A binder for this site on a metazoan Mic1 domain-containing protein faces a mixed chemical problem. The largely helical surface sets aromatic and other nonpolar side chains among several glutamates, so the binder has to cover greasy patches while accommodating the charges beside them.

Target sequence: MQLGCLWTLQLNLAPLVTMIPDKDKLIQFLLYRIDSKSVILSVCAQMLVPGKQASLQSLAKVYDMLNVTYKQFLDSESQVTAGESTTNGVNRKVVIEQSDMFTHVFSVFEDYKDIKYKFVVAILIEYIRSLNQFNIPVQHYLYELIINVLVHNNCFYQLHQFLQYHVLSDSKPLACLMLSLESVYPPAHQLALDMLKRIQTANEEIIEVLLSKQQVLPALRFIRSVGIVDNVSSRKFLEAALNINDNMIFYTVFKFFEHRNHRLRSNPRFQTGEHCEQYVKQFEVLYGTDALMPIQ

The starting design, an 82-residue minibinder: GRIIKVRAGNQIYDAFIRRLPSENSDYSRYRIYLVNRRGEEYIFYLTLDGNRYEVEVFFASPDDPDELARLALSIAERLISE

Predicted complex (target, then binder):
């Protein structure tokens, strides 16, 4: 019967939390106790309570201790999932992942609106610095939390600085979040497009964003500038052009893809699989059949 | 927002679920971000109306409509049951 082992672990943790004032040493000890995950998370949360808050230096040491173990776990998981003697195994160290930290320590800062928000941002930045130091990919929800704190406190200048200096790394999820902020911070739309352009693998997303805002001619210029004219769907552009209800724009877009068809296939007509029949009919209604490029 | 584990096929995703503000109490709207250990990512919006849901896709990498549909269904069913 293993009651002594389980009993010892449960009984030892409560007094140690109160008796060890140096949180660095406390966390270092707790990492070797298999039943300490919830206690470690509780200590991390307690270090952030106003009036009892630890310095950023203390937080940095704790976060580095947690993330060394986290990195070691990630490396071992990717290479080896078996071959260890676990029959009577003792867990080597408790692993605290960034999802654990978000859920149990940082999530209380969602919708945080308080004059002390700079401290909250500094804490989150410190945790991200630690993840980066150990080459652990930072998950989007940590970036979203920082952005939400800044937005709730109207700190758009600081948000812009974090984006400019890459404190928040460029990503498609981050661009998505920035697009959703347009209603409260209109410049966020262009910041998101600029981010997507820097990523270089986001061309389809840029096209969709431009077309959804009825910016069809800018979308045409974009596909020319990046050299993907031959690979984009003509139907999406024609549909967007028709929805604008501007005959000059529709003519321009139709002729653009008519010329592409001719260049690629020596035939200006759209193929049946492109599903552009309705746009051809509308072009003929608006400009006459003579406006179509001749087959020869 | 909260993080849950969602399985689709042989992959397990961390799903970050954030409820969005809404003036209409008849609907619930959520932004969903999913990522697995291989770095595959999805972003979509779910709008729930009773037992029905609508999906609005913002981003999918890889572009796998069947996987996205399975993820959306799994998350929608979980949110409806809560």
């Amino acid at each position: 019967m293993q009651l002594g082992c389980l009993w010892t672990l449960q009984l030892n943790l409560a007094p140690l939390v109160t008796m060890i004032p140096d949180k660095d040493k406390l966390i270092q000890f707790l990492l070797y106790r298999i039943d300490s995950k919830s206690v470690i998370l509780s200590v991390c949360a307690q270090m952030l309570v106003p009036g009892k808050q630890a310095s950023l230096q203390s937080l940095a040491k704790v976060y580095d201790m947690l993330n060394v173990t986290y990195k070691q776990f990630l490396d071992s998981e990717s290479q080896v999932t078996a071959g260890e003697s676990t029959t009577n195994g003792v867990n080597r160290k408790v692993v605290i992942e960034q999802s654990d930290m978000f859920t149990h320590v940082f999530s209380v800062f969602e919708d945080y609106k308080d004059i002390k928000y700079k401290f909250v941002v500094a804490i989150l930045i410190e945790y991200i610095r630690s993840l980066n130091q150990f080459n652990i990919p930072v998950q989007h929800y940590l970036y979203e939390l920082i952005i939400n704190v800044l937005v709730h406190n109207n700190c758009f200048y600081q948000l812009h600085q974090f984006l400019q200096y890459h404190v928040l790394s460029d990503s498609k999820p981050l661009a998505c979040l920035m697009l959703s902020l347009e209603s409260v911070y209109p410049p966020a739309h262009q910041l998101a497009l600029d981010m997507l352009k820097r990523i270089q693998t986001a061309n389809e997303e840029i096209i969709e964003v431009l077309l959804s805002k009825q910016q069809v001619l800018p979308a045409l210029r974009f596909i020319r500038s990046v050299g993907i004219v031959d690979n984009v769907s003509s139907r999406k552009f024609l549909e967007a052009a028709l929805n604008i209800n501007d005959n000059m724009i529709f003519y321009t877009v139709f002729k653009f893809f008519e010329h592409r068809n001719h260049r690629l296939r020596s035939n200006p007509r759209f193929q049946t699989g492109e599903h552009c029949e309705q746009y051809v009919k509308q072009f003929e209604v608006l400009y006459g059949t003579d406006a179509l490029m001749p087959i020869q | 927002g909260r993080i849950i584990k969602v399985r689709a096929g042989n992959q397990i995703y961390d799903a970050f679920i954030r409820r969005l503000p809404s003036e209409n109490s008849d609907y619930s709207r959520y932004r969903i971000y999913l990522v697995n250990r291989r770095g595959e990512e999805y972003i979509f919006y779910l709008t729930l109306d009773g037992n029905r849901y609508e999906v609005e896709v913002f981003f999918a990498s890889p572009d796998d409509p069947d996987e996205l549909a399975r993820l959306a269904l799994s998350i929608a069913e979980r949110l409806i049951s809560e």

All structures and binding effects here are computed, with none measured in the laboratory. Each variant is compared with the parent, meaning the best design so far.

## Position 33

Is Tyr33Arg a help, a hindrance or neither for binding? A hindrance, the prediction says. On the binder's third strand, Tyr33 rests against target His140 and Pro173, and the variant has no reliable bound structure. A flexible, charged chain is probably a poor substitute for a flat ring against these two cyclic side chains.

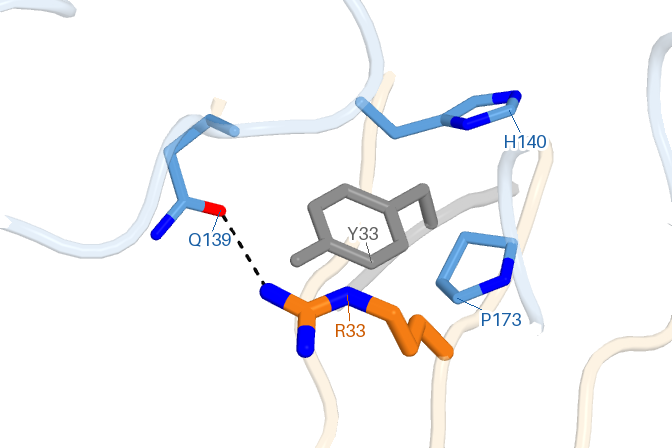
Tyr33Arg beside target Gln139, His140 and Pro173, with the old side chain gray, the new one orange and target residues blue. In every panel, a dashed line is a polar contact in that particular model; the discussion ignores those that don't recur across predictions.

## Position 16

What verdict does Phe16Leu earn? Unfavourable; predicted binding goes down. Phe16, on the binder's second strand, lies against target Phe102, Tyr141 and Glu144. With leucine, the binder cannot be placed with confidence, which suggests that this aromatic patch needs a broad ring as well as nonpolar character.

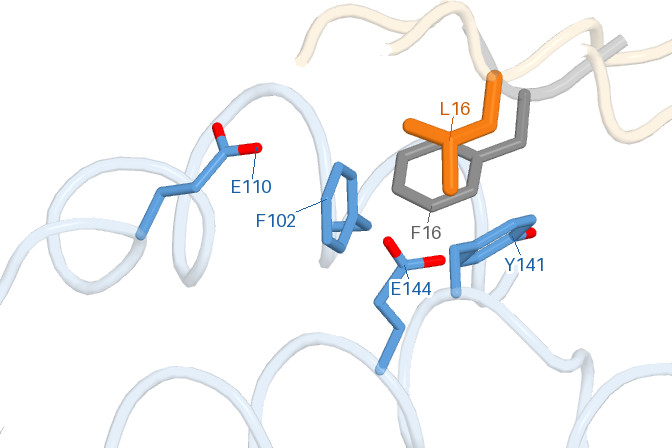
Phe16Leu with target Phe102, Glu110, Tyr141 and Glu144.

## Positions 3 and 16

Do Ile3Asn and Phe16Leu together make the binder less effective? Yes, less effective as modelled. Ile3, on the binder's first strand, meets target Ser99, Phe102 and Tyr141, and the variant's placement is uncertain. A polar amide may suit that patch poorly, but Phe16Leu is already a setback alone, so Ile3Asn cannot be blamed separately.

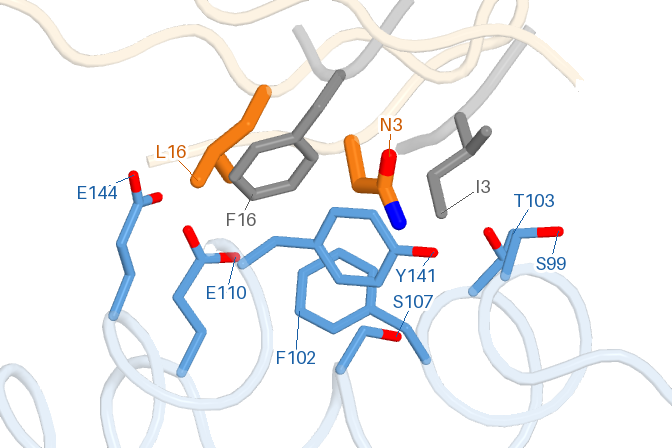
Ile3Asn and Phe16Leu with target residues including Ser99, Phe102, Tyr141 and Glu144.

## Position 41

Is binding stronger or weaker with Glu41Leu? Weaker, by prediction. Glu41, on the binder's fourth strand, only grazes target Pro173, and the variant yields no trustworthy complex. So slight a contact does not explain the loss.

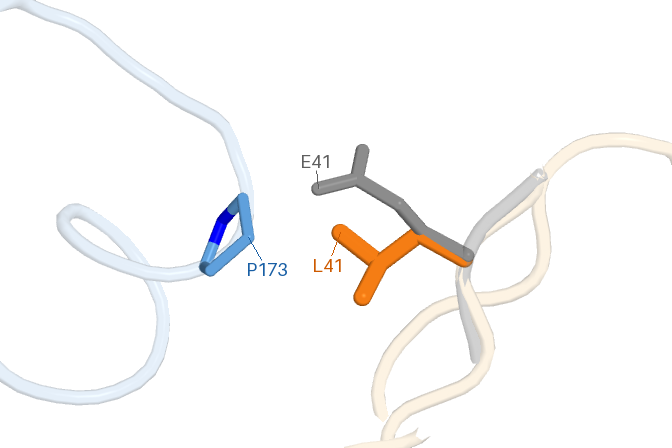
Glu41Leu near target Pro173, with the variant laid onto the parent's pose.

## Positions 16 and 18

Does the variant with Phe16Tyr and Arg18Lys bind worse than the parent? No, it is predicted to bind better. Binder Tyr16 keeps the ring's contacts with target Phe102, Tyr141 and Glu144 and adds a hydrogen bond to Glu144. On the same strand, Lys18 preserves arginine's salt bridge to that glutamate.

A hydroxyl-bearing ring plausibly suits an aromatic patch with an acidic edge, although this comparison cannot divide the credit. Both swaps are carried forward.

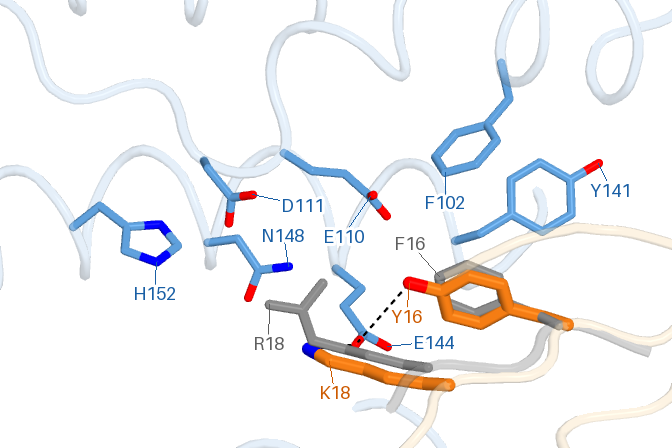
Phe16Tyr and Arg18Lys with target residues including Phe102, Glu110, Tyr141 and Glu144.

## Position 1

After Gly1Asn, does binding go down? Yes, computed binding drops. Gly1, in the binder's opening loop, hydrogen-bonds through its backbone to target Glu110. The variant has no dependable pose; perhaps adding a side chain hinders that close backbone approach.

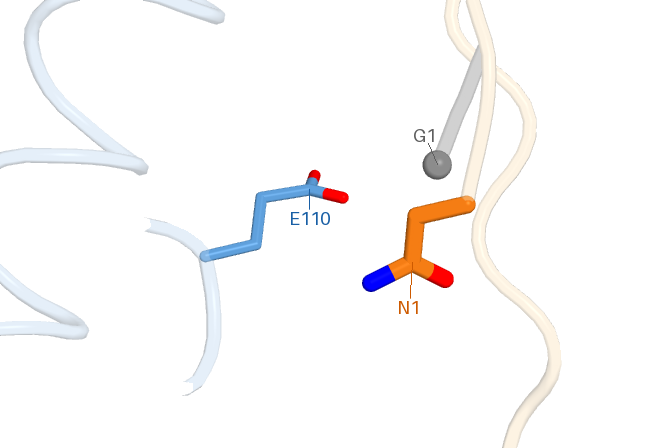
Gly1Asn with target Glu110.

## Positions 14 and 37

Are Asp14Phe and Arg37Phe a help, a hindrance or neither? Together, a predicted hindrance. Binder Asp14, on the second strand, just brushes target Ser99 and Tyr141, while the binder's loop residue Arg37 forms salt bridges with target Glu77 and Glu97. How the variant docks is unclear. Phenylalanine cannot make those bridges, a likely cost, though neither swap is tested alone.

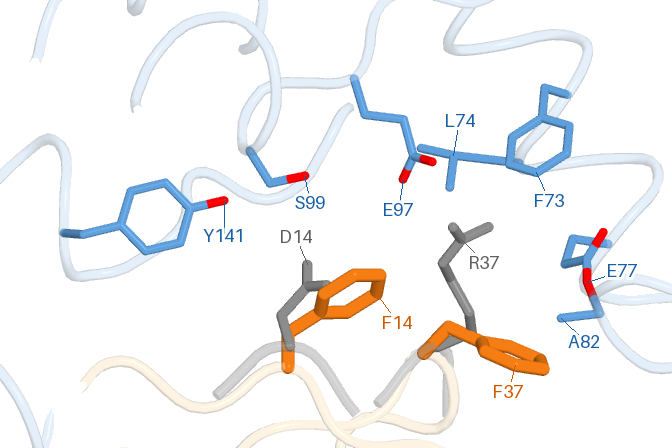
Asp14Phe and Arg37Phe with target residues including Glu77, Glu97, Ser99 and Tyr141.

## Positions 31 and 62

What is the verdict on Arg31Gln with Pro62Val? Neutral; modelled binding is about flat, and the parent stays. On the binder's third strand, Arg31 pairs with target Glu144, whereas Gln31 merely skims target Cys176. Binder loop position 62 has no lasting contact either way.

Elsewhere, binder Lys5 gains a salt bridge to target Glu97, and binder Val35 settles against target Gln139. These gains may offset the lost charge pair.

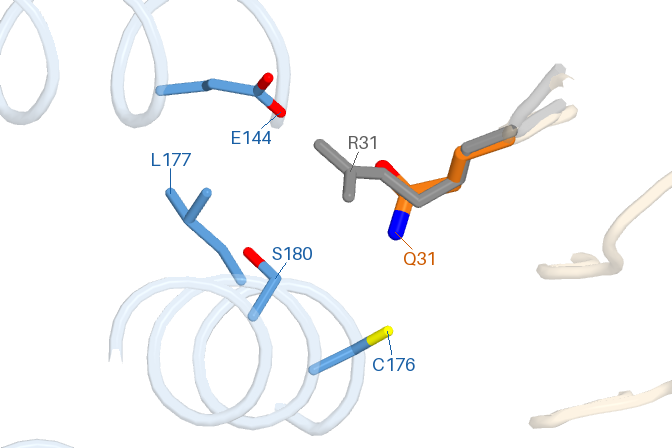
Arg31Gln with target Glu144, Cys176, Leu177 and Ser180.

## Positions 1 and 3

Do Gly1His and Ile3Tyr leave the binder less effective? Yes, far less effective in the prediction. The parent uses these positions for its backbone bond to target Glu110 and its fit against Ser99, Phe102 and Tyr141. No convincing complex emerges for the variant. Both new side chains are larger, so crowding is plausible at either place.

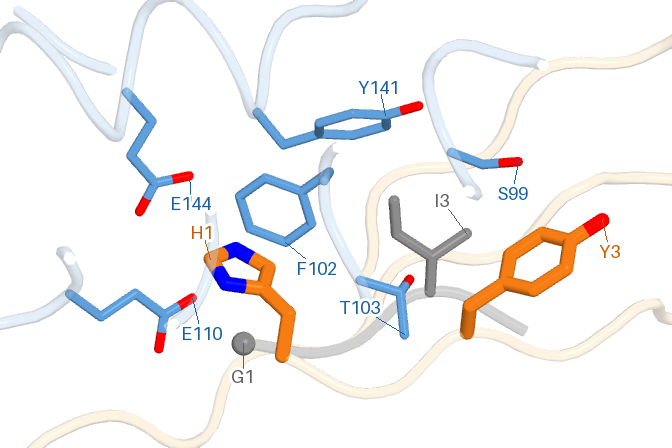
Gly1His and Ile3Tyr with target residues including Ser99, Phe102, Glu110 and Tyr141.

## Positions 58 and 59

Which word fits binding after Phe58Tyr and Phe59Tyr: stronger or weaker? Weaker, as computed. On the binder's fifth strand, residue 58 touches target Cys176 and residue 59 touches target Lys172, both before and after. The contacts leave the loss unexplained, though the hydroxyls might be shedding water without finding new partners.

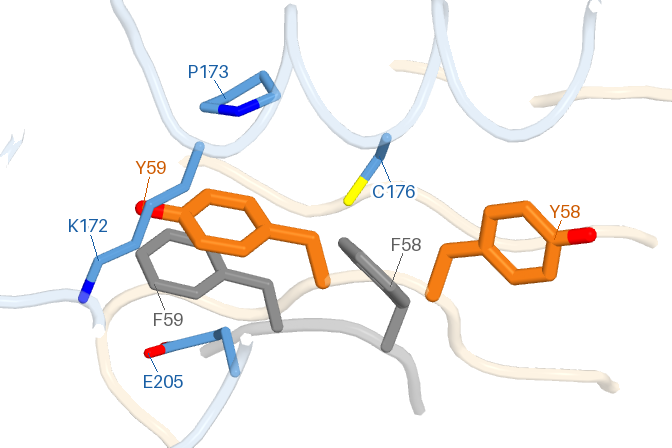
Phe58Tyr and Phe59Tyr with target Lys172, Pro173, Cys176 and Glu205.

## Position 43

Is the Ile43Met variant a worse binder than the parent? No, it is expected to bind better. Ile43, on the binder's fourth strand, contacts target Pro173 in the parent, while Met43 reaches both Pro173 and Cys176. The longer, unbranched chain probably follows this nonpolar surface more closely. Binder Arg37 also gains packing against target Glu77, and Met43 is kept.

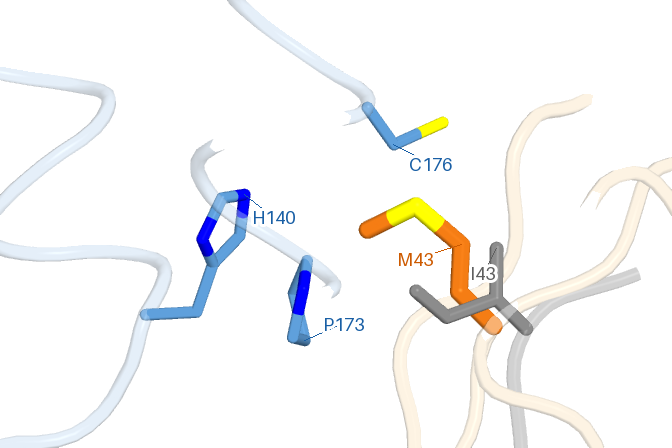
Ile43Met with target His140, Pro173 and Cys176.

## Position 18

Does binding fall after Lys18Arg? Yes, it is predicted to fall. Binder Lys18 forms a salt bridge with target Glu144, and arginine reaches both Asp111 and Glu144. However, binder Arg37 loses its packing against target Glu77 and its bridge to Glu97, even as a like-charge approach between binder Asp14 and target Glu97 disappears.

The distant losses may outweigh the extra bridge. This reversal isolates position 18 and favours lysine in the present parent.

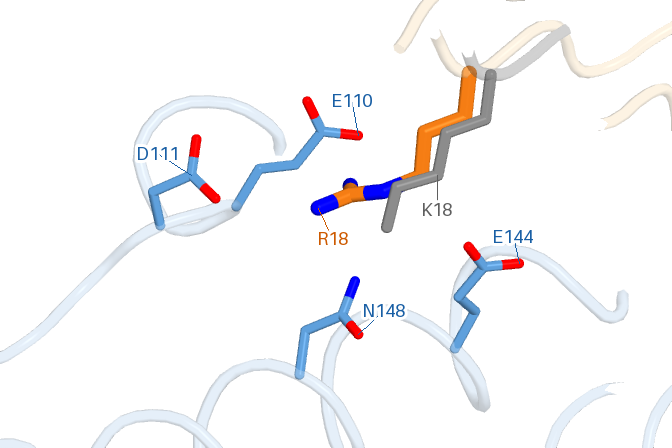
Lys18Arg with target Glu110, Asp111, Glu144 and Asn148.

## Position 39

Would you call Gly39Asn a help, a hindrance or neither? A help to predicted binding. Gly39, on the binder's fourth strand, has no persistent target contact, and asparagine only lightly touches the target's loop residues Pro137 and Gln139.

Farther away, binder Tyr16 regains a hydrogen bond to target Glu144, and binder Arg31 regains one to target Ser180. Binder Asp14 no longer sits close to target Glu97, while binder Lys18 loses its bridge to Glu144. The benefit may therefore come from a small resettling of the interface. Asn39 joins the parent.

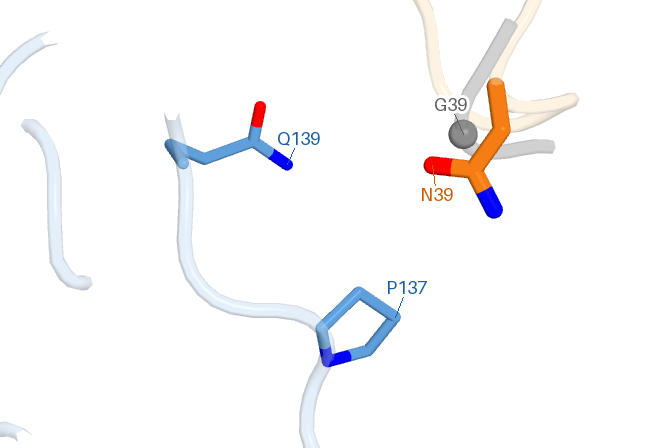
Gly39Asn with target Pro137 and Gln139.

## Positions 3 and 58

How would you judge Ile3Ala with Phe58Pro? Very unfavourable; computed binding drops steeply. Binder Ala3 still meets target Ser99, Phe102 and Tyr141, with less side chain to offer. Binder Phe58 spans target Cys176, Leu179 and Glu205 in this parent, whereas proline retains only Cys176.

Binder Tyr16 loses its hold on target Glu144, and binder Arg31 its bond to target Ser180. New contacts from binder Lys5 and Phe59 evidently do not compensate. Thinner packing and a strand distorted by proline could both contribute.

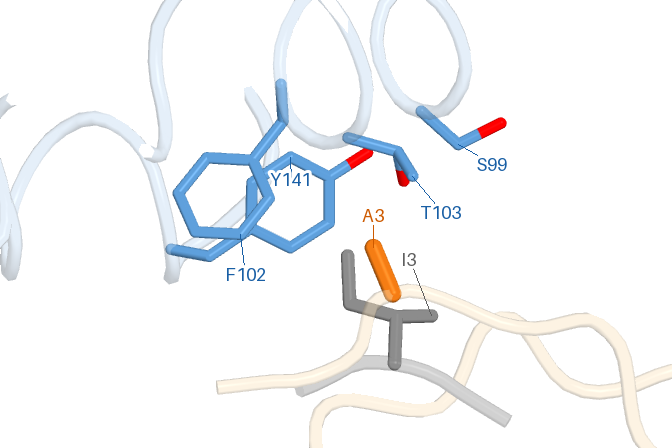
Ile3Ala with target Ser99, Phe102, Thr103 and Tyr141.

## Position 31

Does Arg31Glu render the binder less effective? Yes, according to the prediction. Binder Arg31 makes a salt bridge to target Glu144 and a hydrogen bond to Ser180; glutamate instead puts a negative charge beside Glu144. Binder Tyr45 and Phe58 lose some packing, although Lys5, Asp14 and Lys18 gain polar contacts. Since glutamine is tolerated here in an earlier paired variant, repulsion seems a likelier cause than the missing bridge alone.

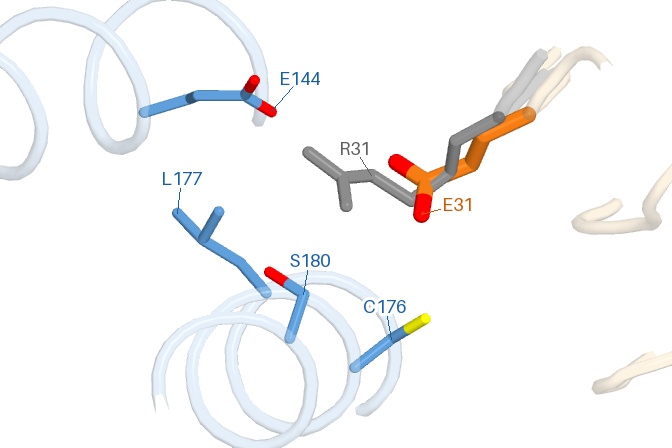
Arg31Glu with target Glu144, Cys176, Leu177 and Ser180.

## Position 27

With Tyr27Ala, is binding stronger or weaker? Neither; it is predicted to be about equal. This binder loop position makes no sustained target contact with either side chain, which probably explains why the ring is dispensable. The parent is retained.

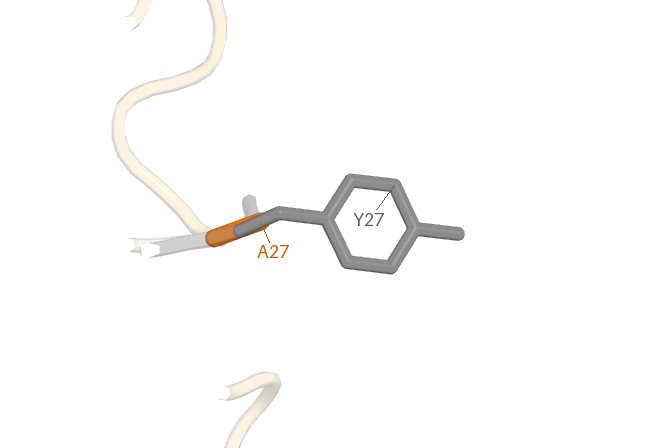
Tyr27Ala, with no target residue near enough to be drawn.

## What this target asks of a binder

The best design is the Gly39Asn variant, which also carries Phe16Tyr, Arg18Lys and Ile43Met. It has a confidently modelled interface and is predicted to bind far better than the start.

Final sequence: GRIIKVRAGNQIYDAYIKRLPSENSDYSRYRIYLVNRRNEEYMFYLTLDGNRYEVEVFFASPDDPDELARLALSIAERLISE

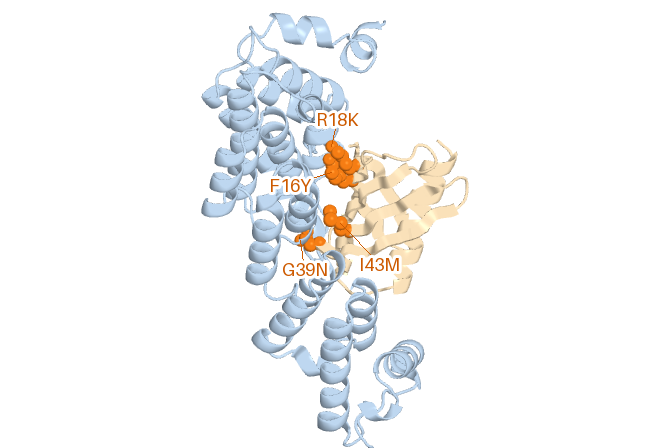
The whole final complex, with the target pale blue, the binder pale orange and side chains that differ from the start as orange spheres.

The predictions favour well-fitted cover for two patches. Around target Phe102 and Tyr141, they prefer isoleucine at binder position 3 and an aromatic ring at 16, where tyrosine can also hydrogen-bond to target Glu144. Around target Pro173 and Cys176, they prefer binder Tyr33, a flexible Met43 and phenylalanines at 58 and 59, with Tyr45 adding contact. The evidence for positions 3, 58 and 59 comes only from paired swaps.

For the target's glutamates, the predictions favour positive or hydrogen-bonding partners. In the final design, binder Lys18 and the Gly1 backbone meet target Glu110, binder Arg31 meets target Glu144, and binder Arg37 meets target Glu77 and Glu97. At the margin, binder Asn39 and Glu41 are preferred despite their light contacts.

The predictions argue against a negative charge facing target Glu144, removing the binder's rings at 16 or 33, and replacing its Gly1. Less certainly, they discourage losing the charge at binder position 37, markedly changing size or polarity at 3, and putting proline in the fifth strand.